# Editing a minibinder against an LprI domain protein

Our target was the lysozyme inhibitor LprI N-terminal domain-containing protein from Rhodobacterales.

Target sequence, possibly a single domain: MVTLFLLFGAAEGAIAQNSGDGTQFSTPDAIRFPTPDVIACLKAIEPLDSRYRGWMESQCVGIAGDICLNVDKGRRGCLHDLVASMREFYEKLMPLLPSTIDGGGFTAYGYARALVQAADTFENLPECDGLRVYEYSICEFVSLGTATQDLFYRARQAEVELP

Starting binder: MKSKKEIFKEKYKIAQEILKEKPKTKEELKKLLEKLIKKYGAKDVTPKMVLGLAIYIYVMEKFKGKPLDKEGFEYLMLLIEVAKEL

Co-folded model of the target and the binder:
């Protein structure tokens, strides 16, 4: 919910979208944003104390999406690149995660359920079915962004080094 | 009426100036945010929105594929503390 509110706050103004030229980003008036990257952002803040990390994780996803939606002509290729990066991370991480962890019945169960839920999100994406191309792109990004944040937590639970 | 893209450009300009000025205390940062929002006539922008963007830019520019150093994390925590209070 928190991540979705941040994304929706940014997304509401960009109804009309124009395609750009491939993978490059530019801003009007020679303003240069760093290329958005959810995985790089989440990795960078990993050492933060839990009081700060959760808040910044939502910014890692939300602001990356905002940049894509507001950068030069609202290019959908930018969101596609973010999604591709998160899917690559998912594919590299899942084989490294144990199927179960120590920590008591509810903790081990919650962990195992979370892996099943992440796989359903990354592989099936049922909540985005039937959406038009533009709305599907946003739904996909938000859904994978949320799932990616949870996978960072599950890797931490399992004490697995991020790929 | 300003478009979402124009509002975003205003946030970005202010965020860049915050990172350039590099305020050292919460009070200095809050005063700087208020000053810059007023300077640009950015009434459709909140201090929290600007600071969130500044934090993101800082992380992405300073990370560059390696962990932030102690000074970098201390500054990042200052920015986040203020953002959470706003």
């Amino acid at each position: 919910m928190v991540t979705l509110f941040l994304l929706f706050g940014a997304a509401e103004g960009a109804i009309a979208q124009n395609s750009g030229d491939g993978t490059q980003f530019s801003t009007p008036d020679a303003i240069r944003f760093p290329t958005p990257d959810v995985i790089a952002c989440l990795k960078a803040i990993e050492p933060l104390d839990s009081r700060y990390r959760g808040w910044m994780e939502s910014q890692c996803v939300g602001i990356a999406g905002d940049i894509c939606l507001n950068v030069d002509k609202g290019r959908r290729g930018c969101l596609h690149d973010l999604v591709a990066s998160m899917r690559e991370f998912y594919e590299k991480l899942m084989p490294l995660l144990p199927s179960t962890i120590d920590g008591g019945g509810f903790t081990a169960y919650g962990y195992a359920r979370a892996l099943v839920q992440a796989a359903d999100t990354f592989e099936n994406l049922p909540e985005c079915d039937g959406l038009r191309v533009y709305e599907y792109s946003i739904c996909e990004f938000v859904s994978l962004g949320t799932a990616t944040q949870d996978l960072f937590y599950r890797a931490r639970q399992a004490e697995v080094e991020l790929p | 009426m300003k478009s979402k893209k124009e509002i975003f450009k205003e946030k970005y300009k202010i965020a860049q100036e915050i990172l350039k000025e590099k305020p050292k205390t919460k009070e200095e940062l809050k005063k700087l945010l208020e000053k810059l929002i007023k300077k640009y006539g950015a009434k459709d922008v909140t201090p929290k929105m600007v600071l969130g963007l500044a934090i993101y830019i800082y992380v992405m520019e300073k990370f560059k594929g390696k962990p932030l150093d102690k000074e970098g994390f201390e500054y990042l925590m200052l920015l986040i503390e203020v953002a959470k209070e706003l």

Every structure and effect on binding here was a computed prediction, presumably a reasonable guess, but never measured.

## The binder's loop and helix 3

We began with K66I, at a binder loop lysine that had no steady contact with the target. Introducing it was predicted to lower binding. The isoleucine made no steady contact either, so the contacts left the drop unexplained.

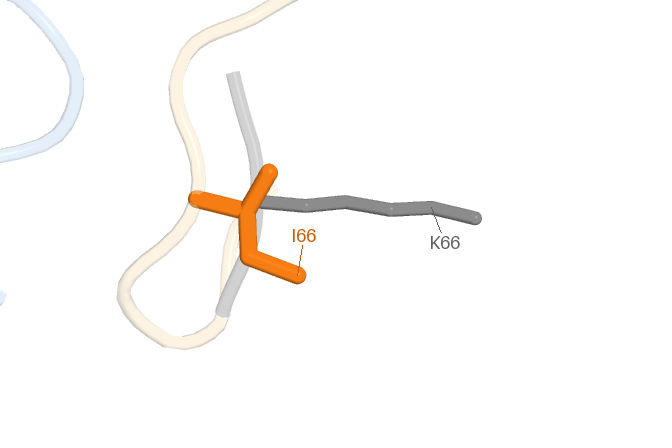
K66I, with the old side chain gray and the new one orange; target residues, blue in the close-ups, were too distant to be drawn. Dashes in these pictures mark polar contacts in a single prediction; only those that persist from model to model count as bonds in the text.

Next came Y56T in helix 3. The tyrosine lay against target C41, C60, I63, A64 and I67 and hydrogen-bonded to the backbone of target D37. The predicted direction for binding was steeply downward. Of those partners, threonine kept only I63, and the binder shifted. It was probably too short to fill this hydrophobic patch.

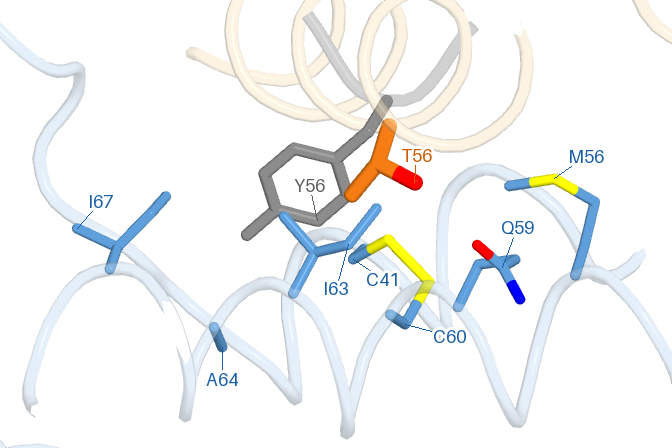
Y56T among target C41, C60, I63, A64 and I67.

## Helices 1 and 4

Back on the starting design, we paired Y12W with K13Y. Binder Y12 rested on target I31, R32 and F33 and hydrogen-bonded to the R32 backbone, while binder K13 had no steady partner. With both edits present, the binder's hold was expected to loosen. W12 reached target P34 but lacked the hydrogen bond, and Y13 met target T27, P28 and I31. The pose shifted, and binder Y56 lost its hydrogen bond too. Perhaps the extra aromatic surface could not repay those losses.

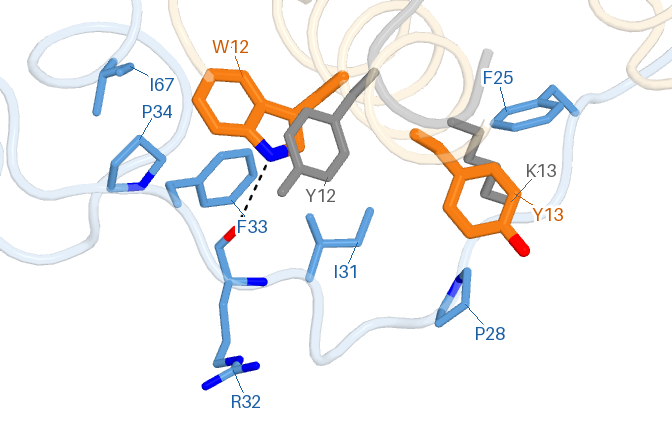
Y12W and K13Y beside target P28, I31, R32, F33 and P34.

The next variant combined K4V, M77K and E81L. Binder K4 grazed target N70, while M77 and E81, in helix 4, leaned on target Y52, with E81 also hydrogen-bonding to it. Introducing the three left predicted binding about the same, so the starting design remained the current lead. V4 still only grazed target N70, K77 added target L48, and L81 nearly let go of target Y52. Gains and losses may have cancelled.

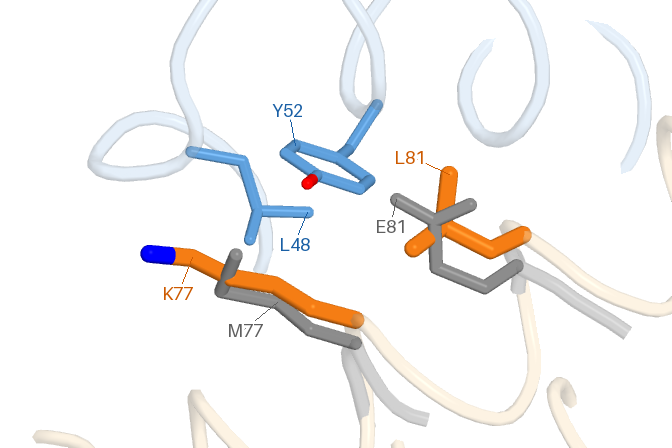
M77K and E81L beside target L48 and Y52.

Then K66I returned with M77E, replacing the free loop lysine and the methionine on target Y52. Predicted binding moved upward, and this variant became the current lead. I66 still had no steady partner, while E77 lay against target L48 and Y52. Since K66I alone had hurt, the gain pointed to M77E. Lysine had reached the same two residues in the previous variant, so the negative charge may have mattered more than the reach.

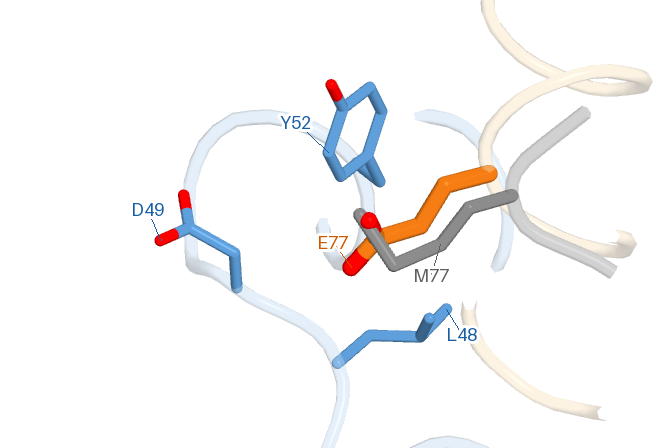
M77E beside target L48, D49 and Y52.

Onto that lead went K4R, K5R and A83F. Both lysines brushed target N70, and the alanine sat against target W55. With these in place, the modelled hold loosened. R4 still only brushed target N70, R5 hydrogen-bonded to its backbone, and F83 stayed on target W55. The contacts offered no clear cause, but a new hydrogen bond evidently did not guarantee a gain.

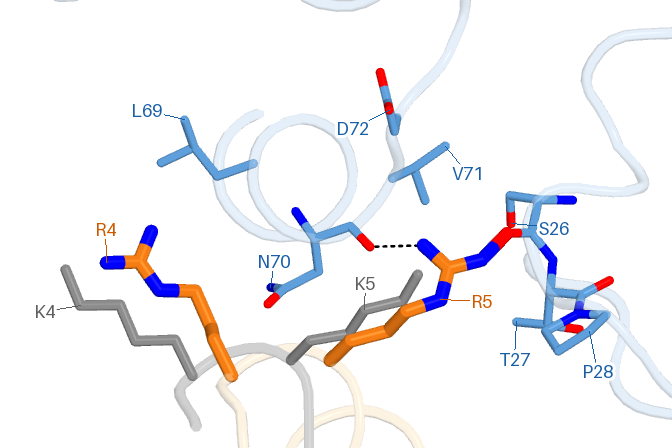
K4R and K5R near target L69, N70, V71 and D72.

## Helix 3 and its neighbors

F8S, Y56L and I80E came together. Binder F8 touched target F33, D66, I67, N70 and V71; Y56 filled the patch around target C60; and I80 lay on target Y52, W55 and M56. Introducing these edits was predicted to lower binding sharply. No reliable pose emerged, so we had no new contacts to read. Shrinking or charging three hydrophobic side chains at once probably removed too much packing.

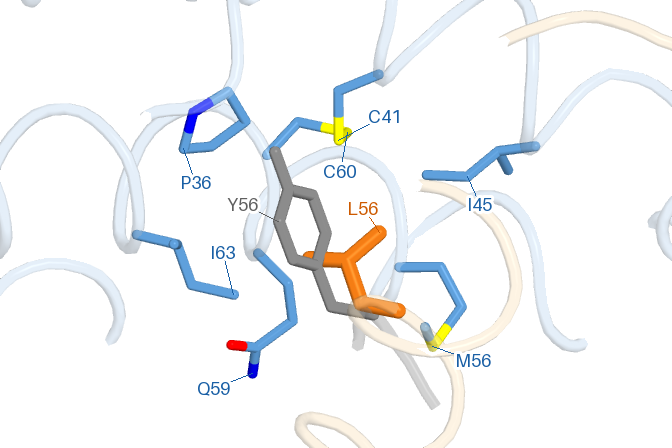
Y56L with target C41, M56, C60 and I63.

Another variant paired Y56R with E81L, replacing that same tyrosine and a glutamate resting on target Y52. The computed direction was far downward. Again the binder could not be placed with confidence. E81L had appeared earlier in a neutral variant, so the likelier cause was arginine, whose charge would be costly to bury among nonpolar residues.

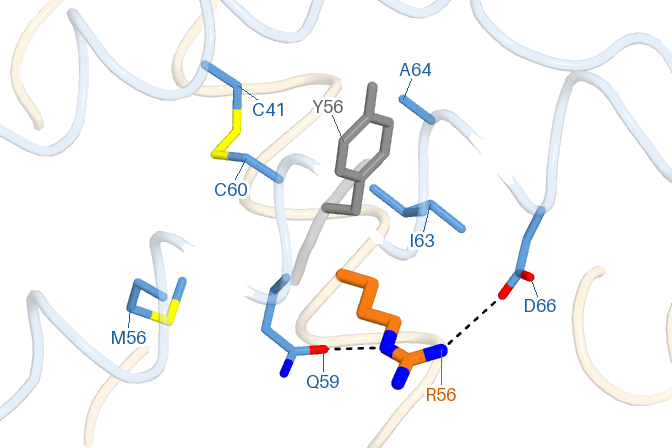
Y56R with target C41, C60, I63, A64 and D66.

Farther along helix 3, F63V replaced a phenylalanine that touched target A44. Provided the valine was present, the hold was predicted to tighten, and the edit joined the current lead. V63 settled against target A40 instead. A compact side chain may have fitted this alanine-lined stretch of helix more comfortably than a ring.

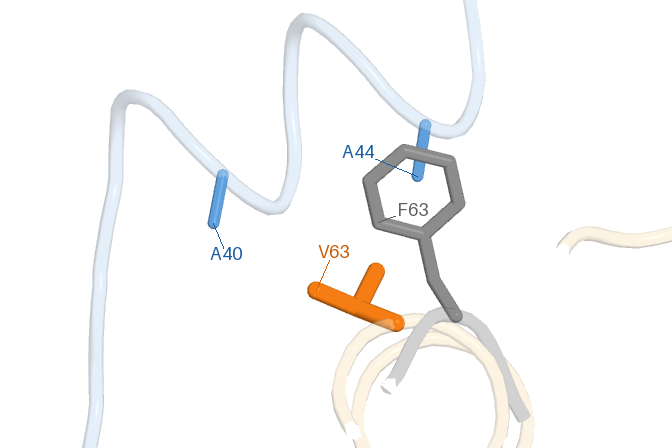
F63V near target A40 and A44, with the old binder laid onto the new pose.

We then had Y56H, E77Y and A83N. Binder Y56 occupied its usual patch, now including target P34. E77 touched target L48 and Y52 and by now hydrogen-bonded to the target's D49 backbone, and A83 met target W55. Introducing the trio greatly lowered predicted binding. Y77 and N83 kept their predecessors' partners, but H56 retained only target C60 and I63, and the pose moved. That suggested the smaller, more polar ring was the main problem.

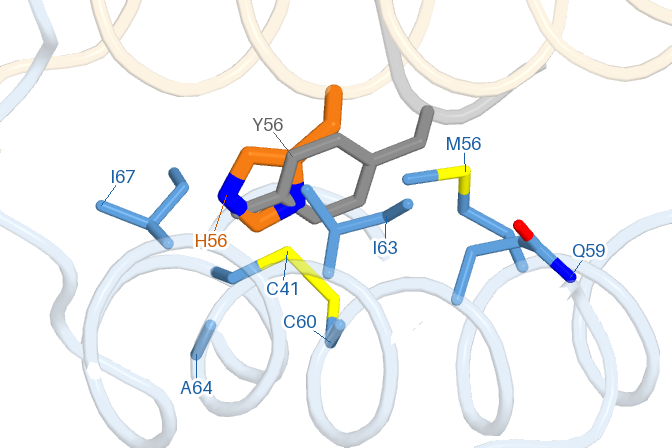
Y56H among target C41, C60, I63, A64 and I67.

## Helix 1 and the edges of the interface

The next edits were F8M, Q16M and K62H. Of the old residues, only F8 had steady partners: target F33, D66, I67, N70 and V71. The direction for predicted binding was upward, and all three edits entered the current lead. M8 kept those partners except N70, while M16 and H62 made no lasting contact. As the pose shifted, binder K4 settled on target N70, L53 on target F33, and M60 on target P34, though M60 left target D37. Flexible methionine may have eased this reseating, but no edit was tested alone.

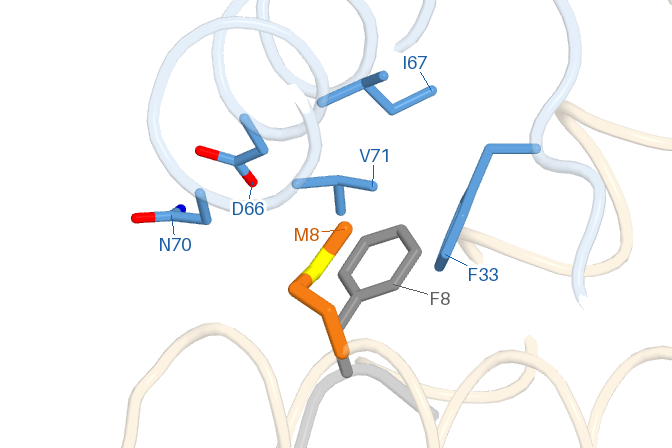
F8M among target F33, D66, I67, N70 and V71.

E61D, K64W and I66V changed three binder residues without steady target contacts. With them present, the hold was expected to stay much as it was, and we kept the current lead. W64 lay on target T35 and D37 and hydrogen-bonded to the T35 backbone; the other two stayed unengaged. Pinning down a target loop may have cost about as much as it gained.

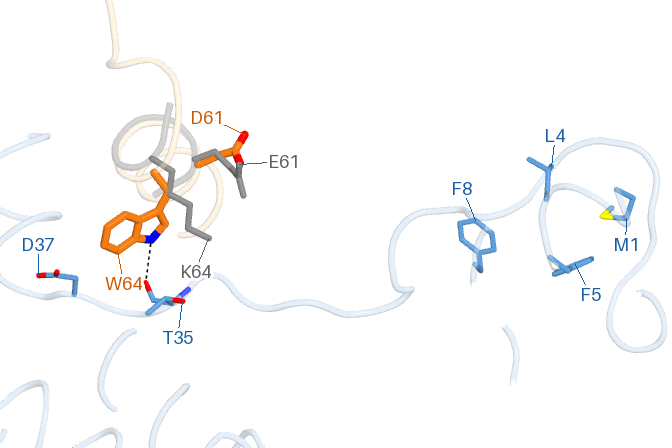
K64W and E61D, with target residues including T35 and D37.

Then came Y12G, E61M and E77D. Binder Y12 held the target loop from I31 to F33, E61 had no steady partner, and E77 engaged target L48, D49 and Y52. Introducing these was predicted to weaken binding severely. G12 only skimmed the loop, M61 stayed free, and D77 kept just target Y52. Losing the ring and shortening the acid each removed packing and a backbone hydrogen bond, so either could have contributed.

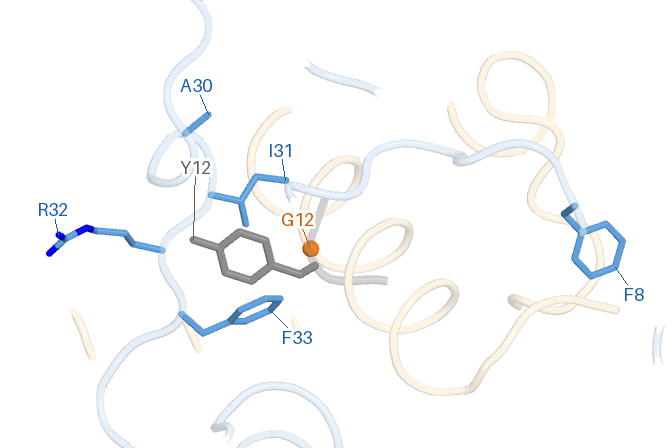
Y12G beside target A30, I31, R32 and F33.

K4I and M16I replaced a lysine resting on target N70 and a methionine with no regular contact. Predicted binding moved in neither direction to speak of, and the current lead stood. Despite a shifted pose, I4 still met target N70 and I16 remained free, suggesting that these positions tolerated some change.

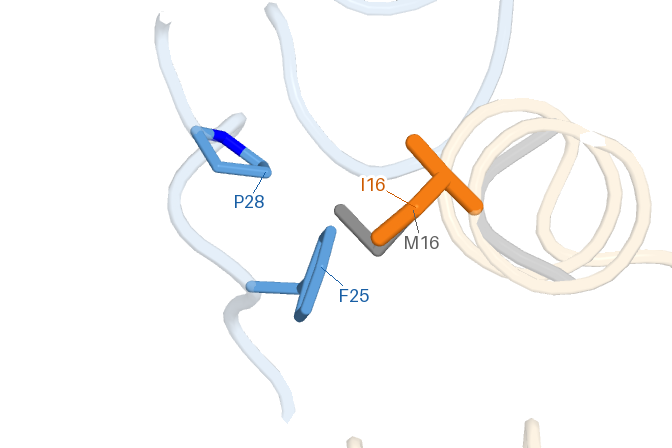
M16I near target F25 and P28, with the old binder laid onto the new pose.

## Across the three contacting helices

K5L, V59G and E77M came as a set. Binder K5 grazed target N70 and V71, V59 pressed on target I45 and M56, and E77 held target L48, D49 and Y52. With these edits present, the modelled hold loosened greatly. L5 settled on target V71, but G59 merely brushed target A44, and M77 kept only target Y52. In the shifted pose, binder Y56 lost target A64 and I67. Glycine may have left a cavity and destabilized helix 3, on top of undoing the earlier gain at position 77.

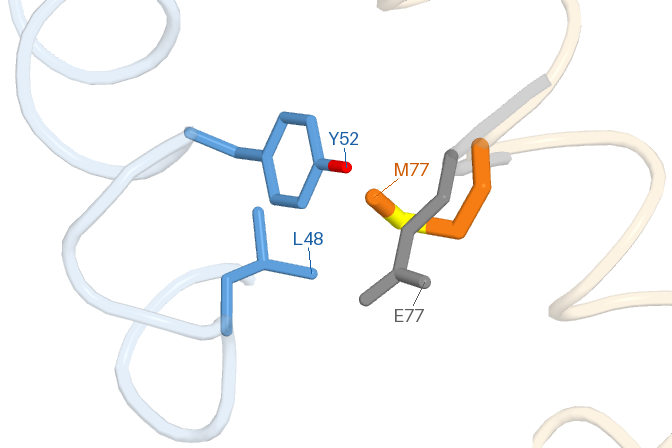
E77M beside target L48 and Y52, with the old binder laid onto the new pose.

## The whole interface

The best design carried F8M, Q16M, K62H, F63V, K66I and M77E. It was predicted to bind far better than the start, with a confidently modelled interface.

Its sequence: MKSKKEIMKEKYKIAMEILKEKPKTKEELKKLLEKLIKKYGAKDVTPKMVLGLAIYIYVMEHVKGIPLDKEGFEYLELLIEVAKEL

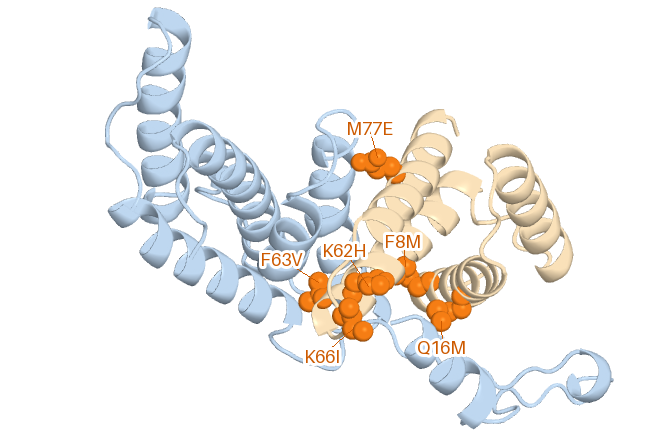
The final complex, with the target pale blue, the binder pale orange and the side chains that differ from the start as orange spheres.

So what did this target want? The predictions favored tyrosine at binder position 56, spanning the hydrophobic patch around target C41, C60 and I63; every variant that replaced it fared far worse. Nearby, they favored compact valine at 63 and, less certainly, at 59.

In helix 1, they favored tyrosine at 12, supplying both a ring and a hydrogen bond to the loop around target R32, and a sizeable nonpolar residue such as methionine at 8. In helix 4, they favored glutamate at 77 beside target L48, D49 and Y52, and hydrophobic I80 against target Y52 and W55. The evidence for binder positions 8, 12, 59 and 80 came only from combined edits.

The predictions argued against shrinking or charging position 56, and against variants that put glycine at 12 or 59. They gave no reliable reward for extra contacts at the edges.